Designing a minibinder against a folate pathway kinase

Our target is 2-amino-4-hydroxy-6-hydroxymethyldihydropteridine pyrophosphokinase, an enzyme of folate synthesis, here from an Alphaproteobacteria bacterium.

The target sequence is: MCSRTILIGLGANLNSYFGTPKQTLEAVVENFAANEIQLVASSAWFGSTPVPKSDQPDFVNGVVQVKTALNAHDLLARLHEIEATFGRQRRAVNEARCVDLDLLAYGAQVSDGSDGGPVLPHPRMHQRLFVLVPLAQILPEWRHPKLGKSAQALLTELDRTAAAIWQLPD

The starting binder, 82 residues long, is: QRRLSLREREERERRHQKKNREEFYARLRAAKKRAKKAKGKGKAFTPKEVREEQRRIVEEIEERAEREQEEDEEEELRRLLQ

Predicted structure:
Amino acid sequence: MCSRTILIGLGANLNSYFGTPKQTLEAVVENFAANEIQLVASSAWFGSTPVPKSDQPDFVNGVVQVKTALNAHDLLARLHEIEATFGRQRRAVNEARCVDLDLLAYGAQVSDGSDGGPVLPHPRMHQRLFVLVPLAQILPEWRHPKLGKSAQALLTELDRTAAAIWQLPD
Amino acid sequence: QRRLSLREREERERRHQKKNREEFYARLRAAKKRAKKAKGKGKAFTPKEVREEQRRIVEEIEERAEREQEEDEEEELRRLLQ
Repeated sequence: MCSRTILIGLGANLNSYFGTPKQTLEAVVENFAANEIQLVASSAWFGSTPVPKSDQPDFVNGVVQVKTALNAHDLLARLHEIEATFGRQRRAVNEARCVDLDLLAYGAQVSDGSDGGPVLPHPRMHQRLFVLVPLAQILPEWRHPKLGKSAQALLTELDRTAAAIWQLPD
Repeated sequence: QRRLSLREREERERRHQKKNREEFYARLRAAKKRAKKAKGKGKAFTPKEVREEQRRIVEEIEERAEREQEEDEEEELRRLLQ
């Protein structure tokens, strides 16, 4: 497995001036190249129920593999900048964000974030269907650098009774 | 005058969103062409300058979309009051 595998999780559950959550995330991914982030592989988009259960709208989620010259700290900061750029709700009344971008893994790096950088791998990615389902679609043999298990093995172990996930049409 | 139905308001919103997406992709493509042209003439766009241009495109589209939505809502109110 490539030791330089960089993984980003994407999520949105609110409409934007660009459209549905799916259409908004598509625009975000198209914007990656202008932010020094080269797309390598992309999962399908998935609908998912909120976790924990709530009155929020269903989410659209996906996972991408990227290449970048940015280190993990700078990549996380760049993802935060992209979230801010695309994050305005219709009417712009609050600072509510339409888009969530998570740095899931940066190669084999393991970090607790004590230096102000990202916690790597993402501390909860192995507990999230909305991460593991799209990840296993594109990289089922990717190994979690801290847990030592493949994406497929982590997905198989996860209890699926608390949440629903389904693939969206293209 | 009757107010627009929920279906009619949703359809208008979808048309606005489609216009905004089309403009976004068109302006992004144009910006990439300008940056490539400048680089070919010995002028290099810094990565920061490219990011700032991209942010500006999104912000301008969002600001215009907000104004258009306010104008649509004002027009609907005028129709209801006639």

The site on the target combines a loop carrying Y17 and F18, a helix running through A27, E30 and A34, and a stretch from R78 past T85 and F86 to R88 and R90. The binder lays two helices across it. Nothing here has been tested at the bench, so every structure and every effect on binding is a model's prediction. We compare each candidate with the best design so far, which we call the parent sequence.

We begin with A to V at position 65. Predicted binding is worse than the parent sequence's. The alanine, on the binder's second helix, rests against target Y17, and with valine the model cannot place the binder reliably. A branched side chain may crowd that ring.

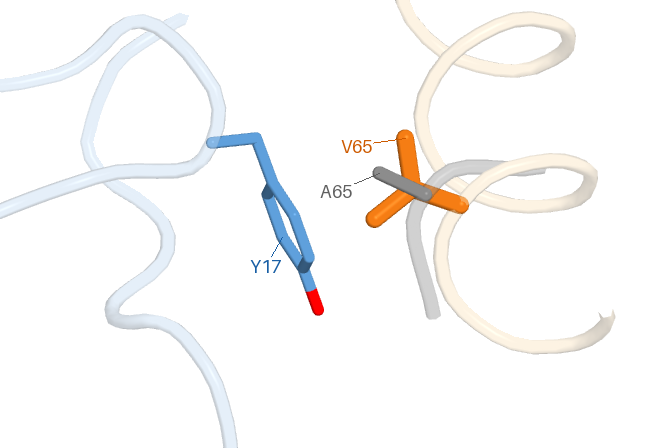
A to V at position 65 beside target Y17, with the old side chain gray, the new one orange and the target's residues blue. The close-ups each come from a single predicted structure, whose polar contacts are dashed; only those that persist from model to model count as bonds in the text.

Next is F to V at position 24. By the model's reckoning, this is a much weaker binder. The phenylalanine reaches from the first helix to target F18, A27 and F86, and without it the pose becomes uncertain. Valine is probably too short to cover this hydrophobic patch.

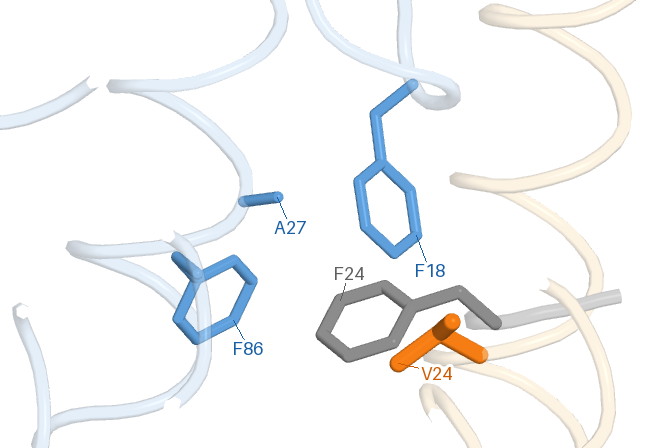
F to V at position 24, overlaid on the parent's pose, with target F18, A27 and F86.

Now we take K to Y at position 32. Swapped into the parent sequence, it impairs predicted binding. The lysine forms a salt bridge with target E30, which a neutral tyrosine cannot do. Losing that pairing may be why no clear binding mode emerges.

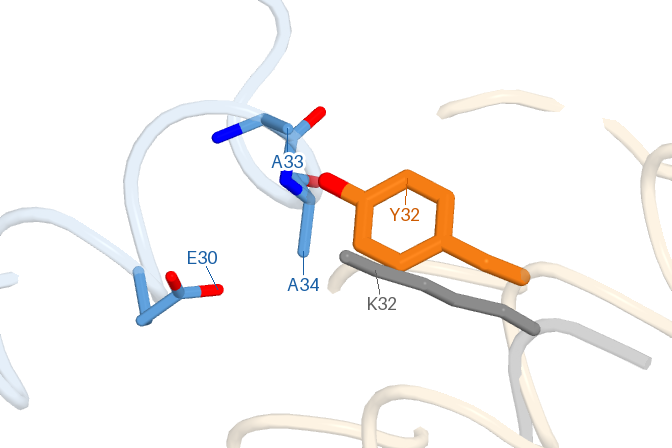
K to Y at position 32, near target E30, A33 and A34.

The next candidate combines L to Y at position 28, R to W at 51, V to I at 58 and I to Y at 61. The model suggests that these greatly loosen binding. In the parent, binder L28 meets target E30, R51 meets N35 and R78, and V58 and I61 both lean on F18. The added bulk may not fit, but with no dependable pose we cannot single out a mutation.

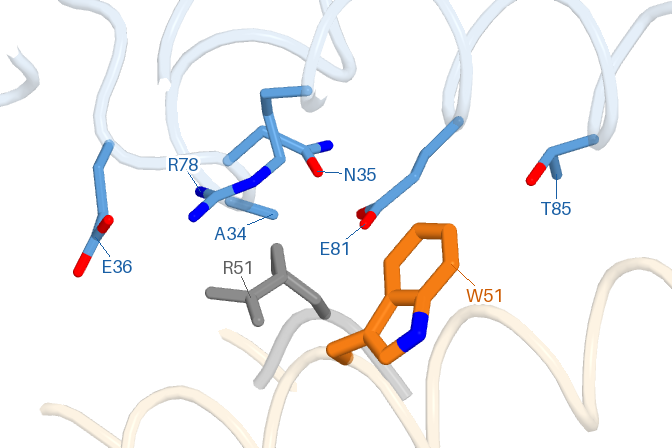
R to W at position 51, overlaid on the parent's pose, with target residues including N35, E36 and R78.

Then come Y to L at position 25, E to D at 63, A to V at 65 and E to Y at 66. According to the prediction, the binder becomes far worse at holding the target. Its placement is unresolved. Besides repeating the unfavorable valine, this set removes a ring lying against target E30, shortens an acid that grazes target R88, and gives up binder E66's salt bridge to that arginine. Any of these could contribute.

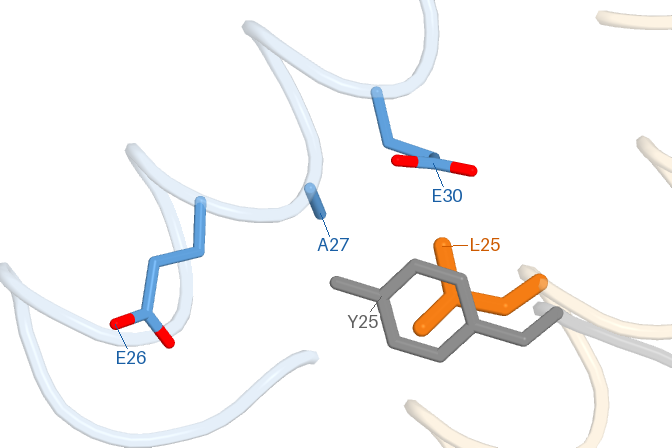
Y to L at position 25, near target E26, A27 and E30.

For V to Y at position 58, we'd expect weaker binding than the parent sequence's. The valine nestles among target F18, T85 and F86. Tyrosine leaves the docking in doubt, plausibly because its ring needs more room than these neighbors allow.

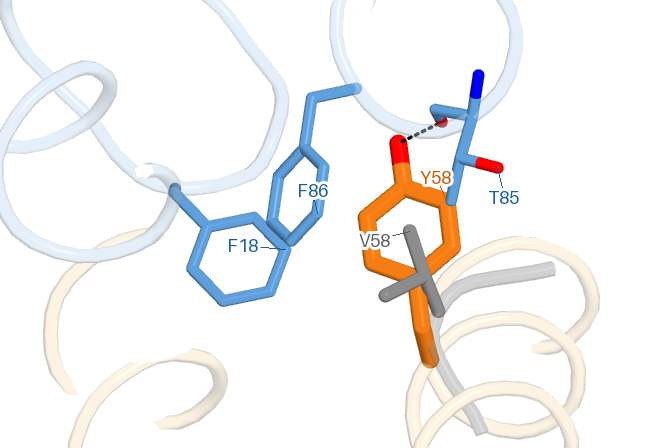
V to Y at position 58, with target F18, T85 and F86.

We turn to E to V at position 59. Predicted binding is better, and this candidate becomes the parent sequence. Neither side chain keeps a consistent hold on the target here, so the contacts do not explain the gain.

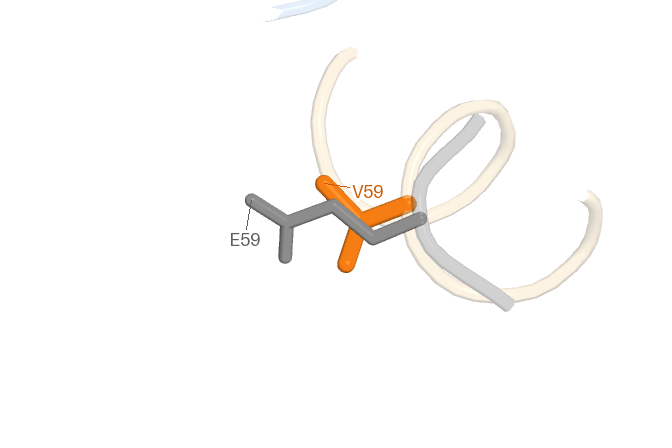
E to V at position 59, with no target residue close enough to draw.

Now we try N to E at position 20, F to Y at 24, R to K at 55 and V to L at 58. By the model's reckoning, this is a much weaker binder. Its position cannot be pinned down. Binder N20 hydrogen bonds to the backbone of target Y17, and glutamate lacks its amide donor. Binder R55 touches target T85, while F24 and V58 flank target F18, where even modest enlargement might clash. We cannot separate these effects.

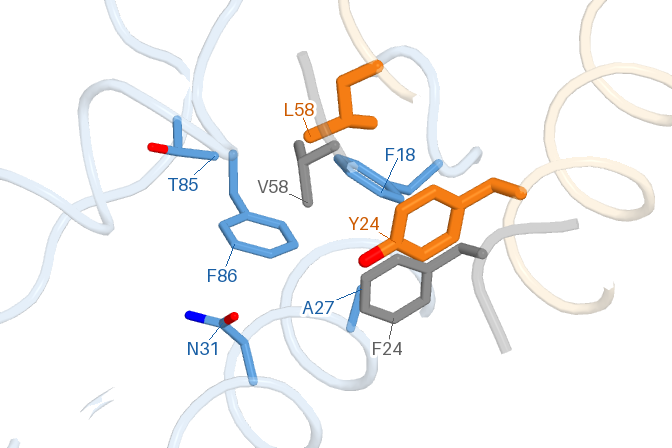
F to Y at position 24 and V to L at 58, with target F18, A27, N31, T85 and F86.

The following candidate has E to V at position 13, Y to A at 25, R to F at 51 and I to S at 61. Together they sharply impair predicted binding, and no trustworthy pose results. The set removes binder E13's salt bridge to target R90, shrinks the side chains covering target E30 and F18, and puts a ring where arginine met target N35 and R78. The cost could be shared among them.

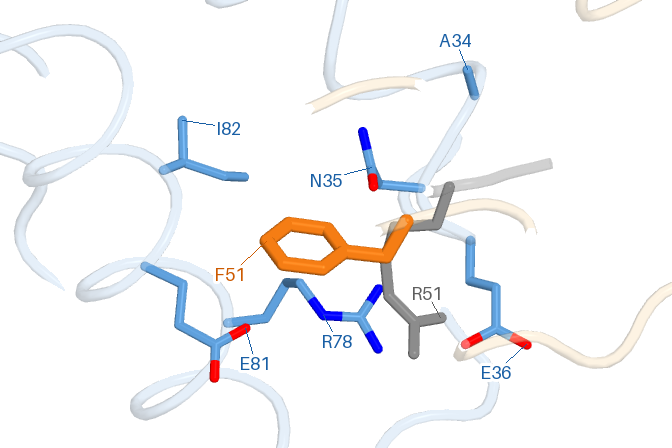
R to F at position 51, with target residues including N35, E36 and R78.

Next is E to L at position 62. The modeled complex suggests much tighter binding, and we carry it forward. The glutamate lay against target Y17, F18 and R88 without forming a salt bridge. Leucine keeps those neighbors and adds T85. A nonpolar side chain likely suits the two rings better, since it avoids partly burying a charge. Elsewhere, binder Y25 gains a hydrogen bond to the backbone of target A27, F24 loses touch with target F86, and R51 shifts from target N35 and R78 toward A34.

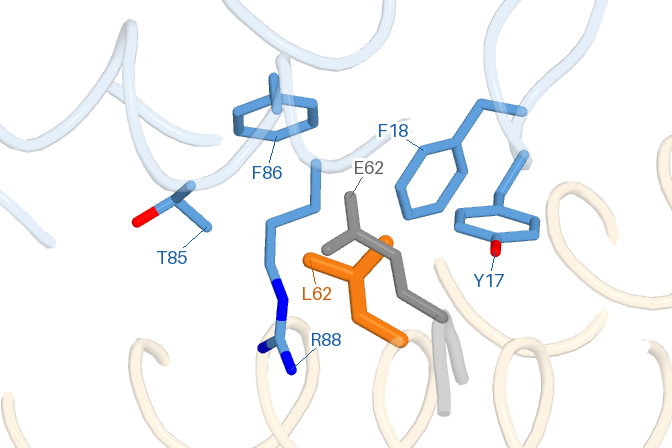
E to L at position 62, among target Y17, F18, T85, F86 and R88.

Here is F to S at position 24. According to the prediction, the binder is far worse at holding the target. The ring now spans target F18, A27, E30 and N31, and with serine the model finds no convincing arrangement. Small and polar or small and nonpolar, the replacement fares badly, which suggests that the ring's broad surface matters.

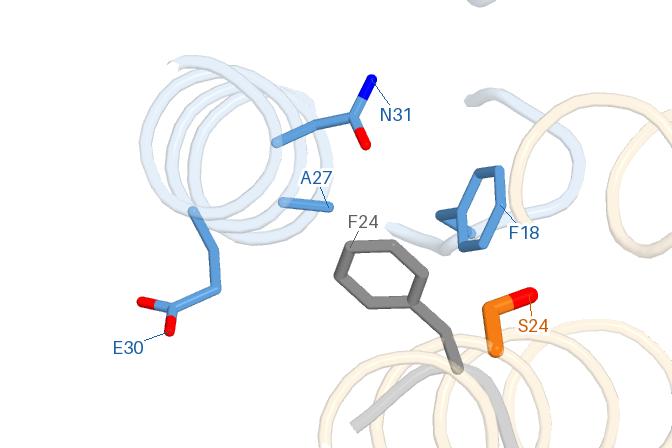
F to S at position 24, overlaid on the parent's pose, with target F18, A27, E30 and N31.

We move to R to P at position 3, P to K at 47, Q to G at 54 and E to N at 66. For this candidate we'd expect stronger binding, and all four mutations enter the parent sequence. Position 3 has no lasting target contact, and position 54 only brushes target N31 and A34, before and after. Binder K47 newly reaches target E36, a suitable neighbor for a positive charge.

At 66, the salt bridge to target R88 gives way to hydrogen bonds with Y17 and the backbone of R88 and R90. Asparagine's amide can both donate and accept, which suits such a loop. Binder R51 also gains a backbone hydrogen bond with target A34, though it again nears the positive R78. No one mutation can claim the gain.

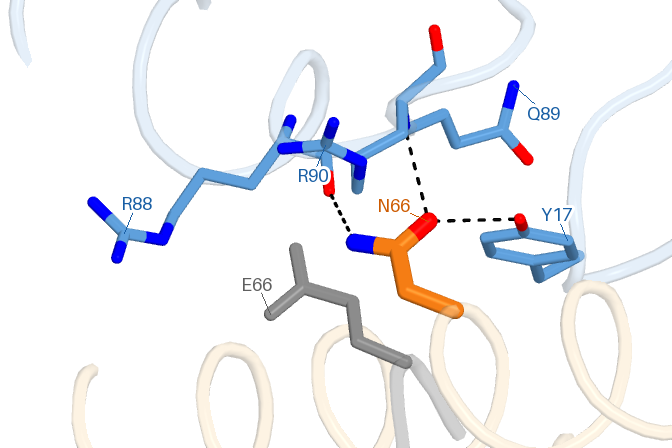
E to N at position 66, with target Y17, R88, Q89 and R90.

Now consider H to M at position 16. Predicted binding is worse than the parent sequence's. Histidine only skims target Y17, whereas methionine settles against it. Yet far away, binder R51 loses a salt bridge to target E36. That loss may outweigh the added contact, though the link between them is unclear.

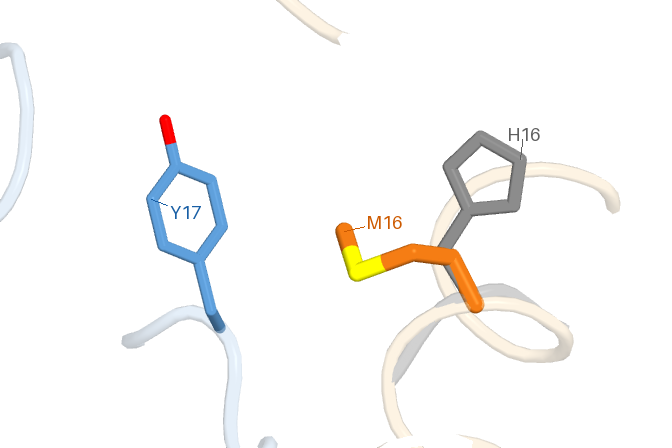
H to M at position 16, beside target Y17.

Then we have N to Q at position 20, L to M at 28, A to I at 65 and Q to K at 69. By the model's reckoning, this is a far weaker binder, with no well-defined pose. Binder L28 lies against target E30, while N20, A65 and Q69 all engage target Y17, the two amides through hydrogen bonds. Longer or bulkier side chains could upset that fit, although none is tested alone here.

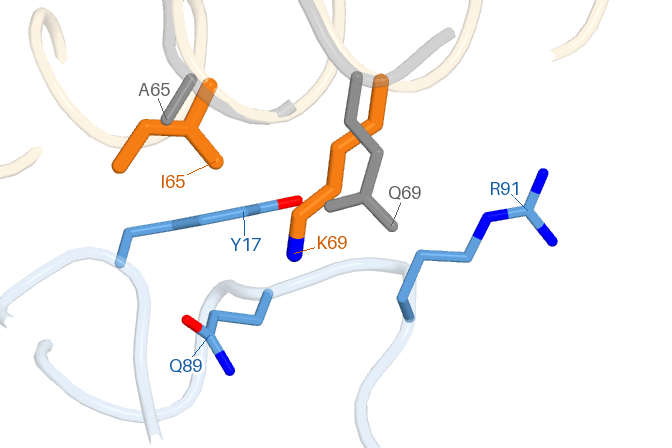
A to I at position 65 and Q to K at 69, overlaid on the parent's pose, with target Y17, Q89 and R91.

We take R to M at position 51. Swapped into the parent sequence, it severely impairs predicted binding. The arginine sits near the like-charged target R78, but has a salt bridge to target E36 and a backbone hydrogen bond with A34. Methionine merely touches A34 and E36, and binder K47 and V50 lose their contacts too. Arginine appears to anchor this end of the helix despite the nearby positive charge.

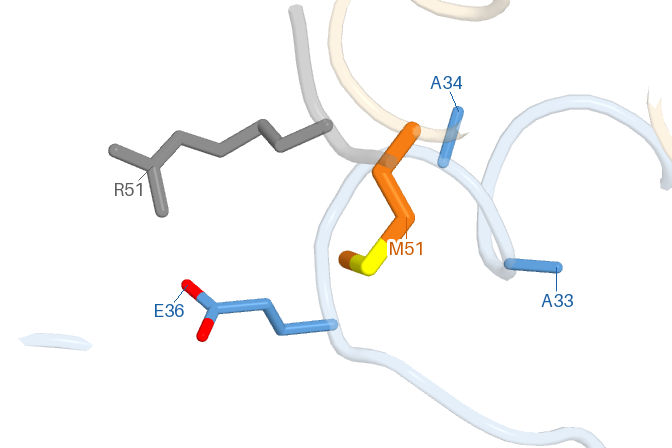
R to M at position 51, with the old binder overlaid on the new pose, near target A33, A34 and E36.

The best design, predicted to bind far better than the start and with a confidently modeled interface, carries E to V at position 59, E to L at 62, R to P at 3, P to K at 47, Q to G at 54 and E to N at 66.

Its sequence is: QRPLSLREREERERRHQKKNREEFYARLRAAKKRAKKAKGKGKAFTKKEVREEGRRIVVEILERANREQEEDEEEELRRLLQ

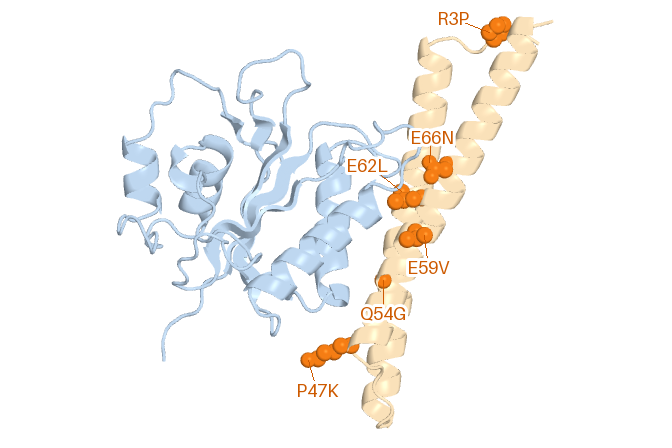
The final complex, target pale blue and binder pale orange, with side chains that differ from the start as orange spheres.

So what does this target want? The predictions favor a close nonpolar fit around its Y17 and F18: from the binder, a phenylalanine at 24, a compact valine at 58, leucine rather than glutamate at 62, and a small alanine at 65. Around that core, the best model uses binder amides at 17, 20, 66 and 69 to hydrogen bond with the target's loops, though none was changed in isolation. Farther out, the predictions favor arginine at 51, facing target E36, and lysine at 32, which paired with target E30 in the starting design.

They argue against shrinking binder position 24, enlarging 58 or 65, removing the positive charge at 32 or 51, and putting methionine at 16. Every candidate that alters several of the binder's contacts with Y17, F18 and E30 at once is also predicted to bind far more weakly.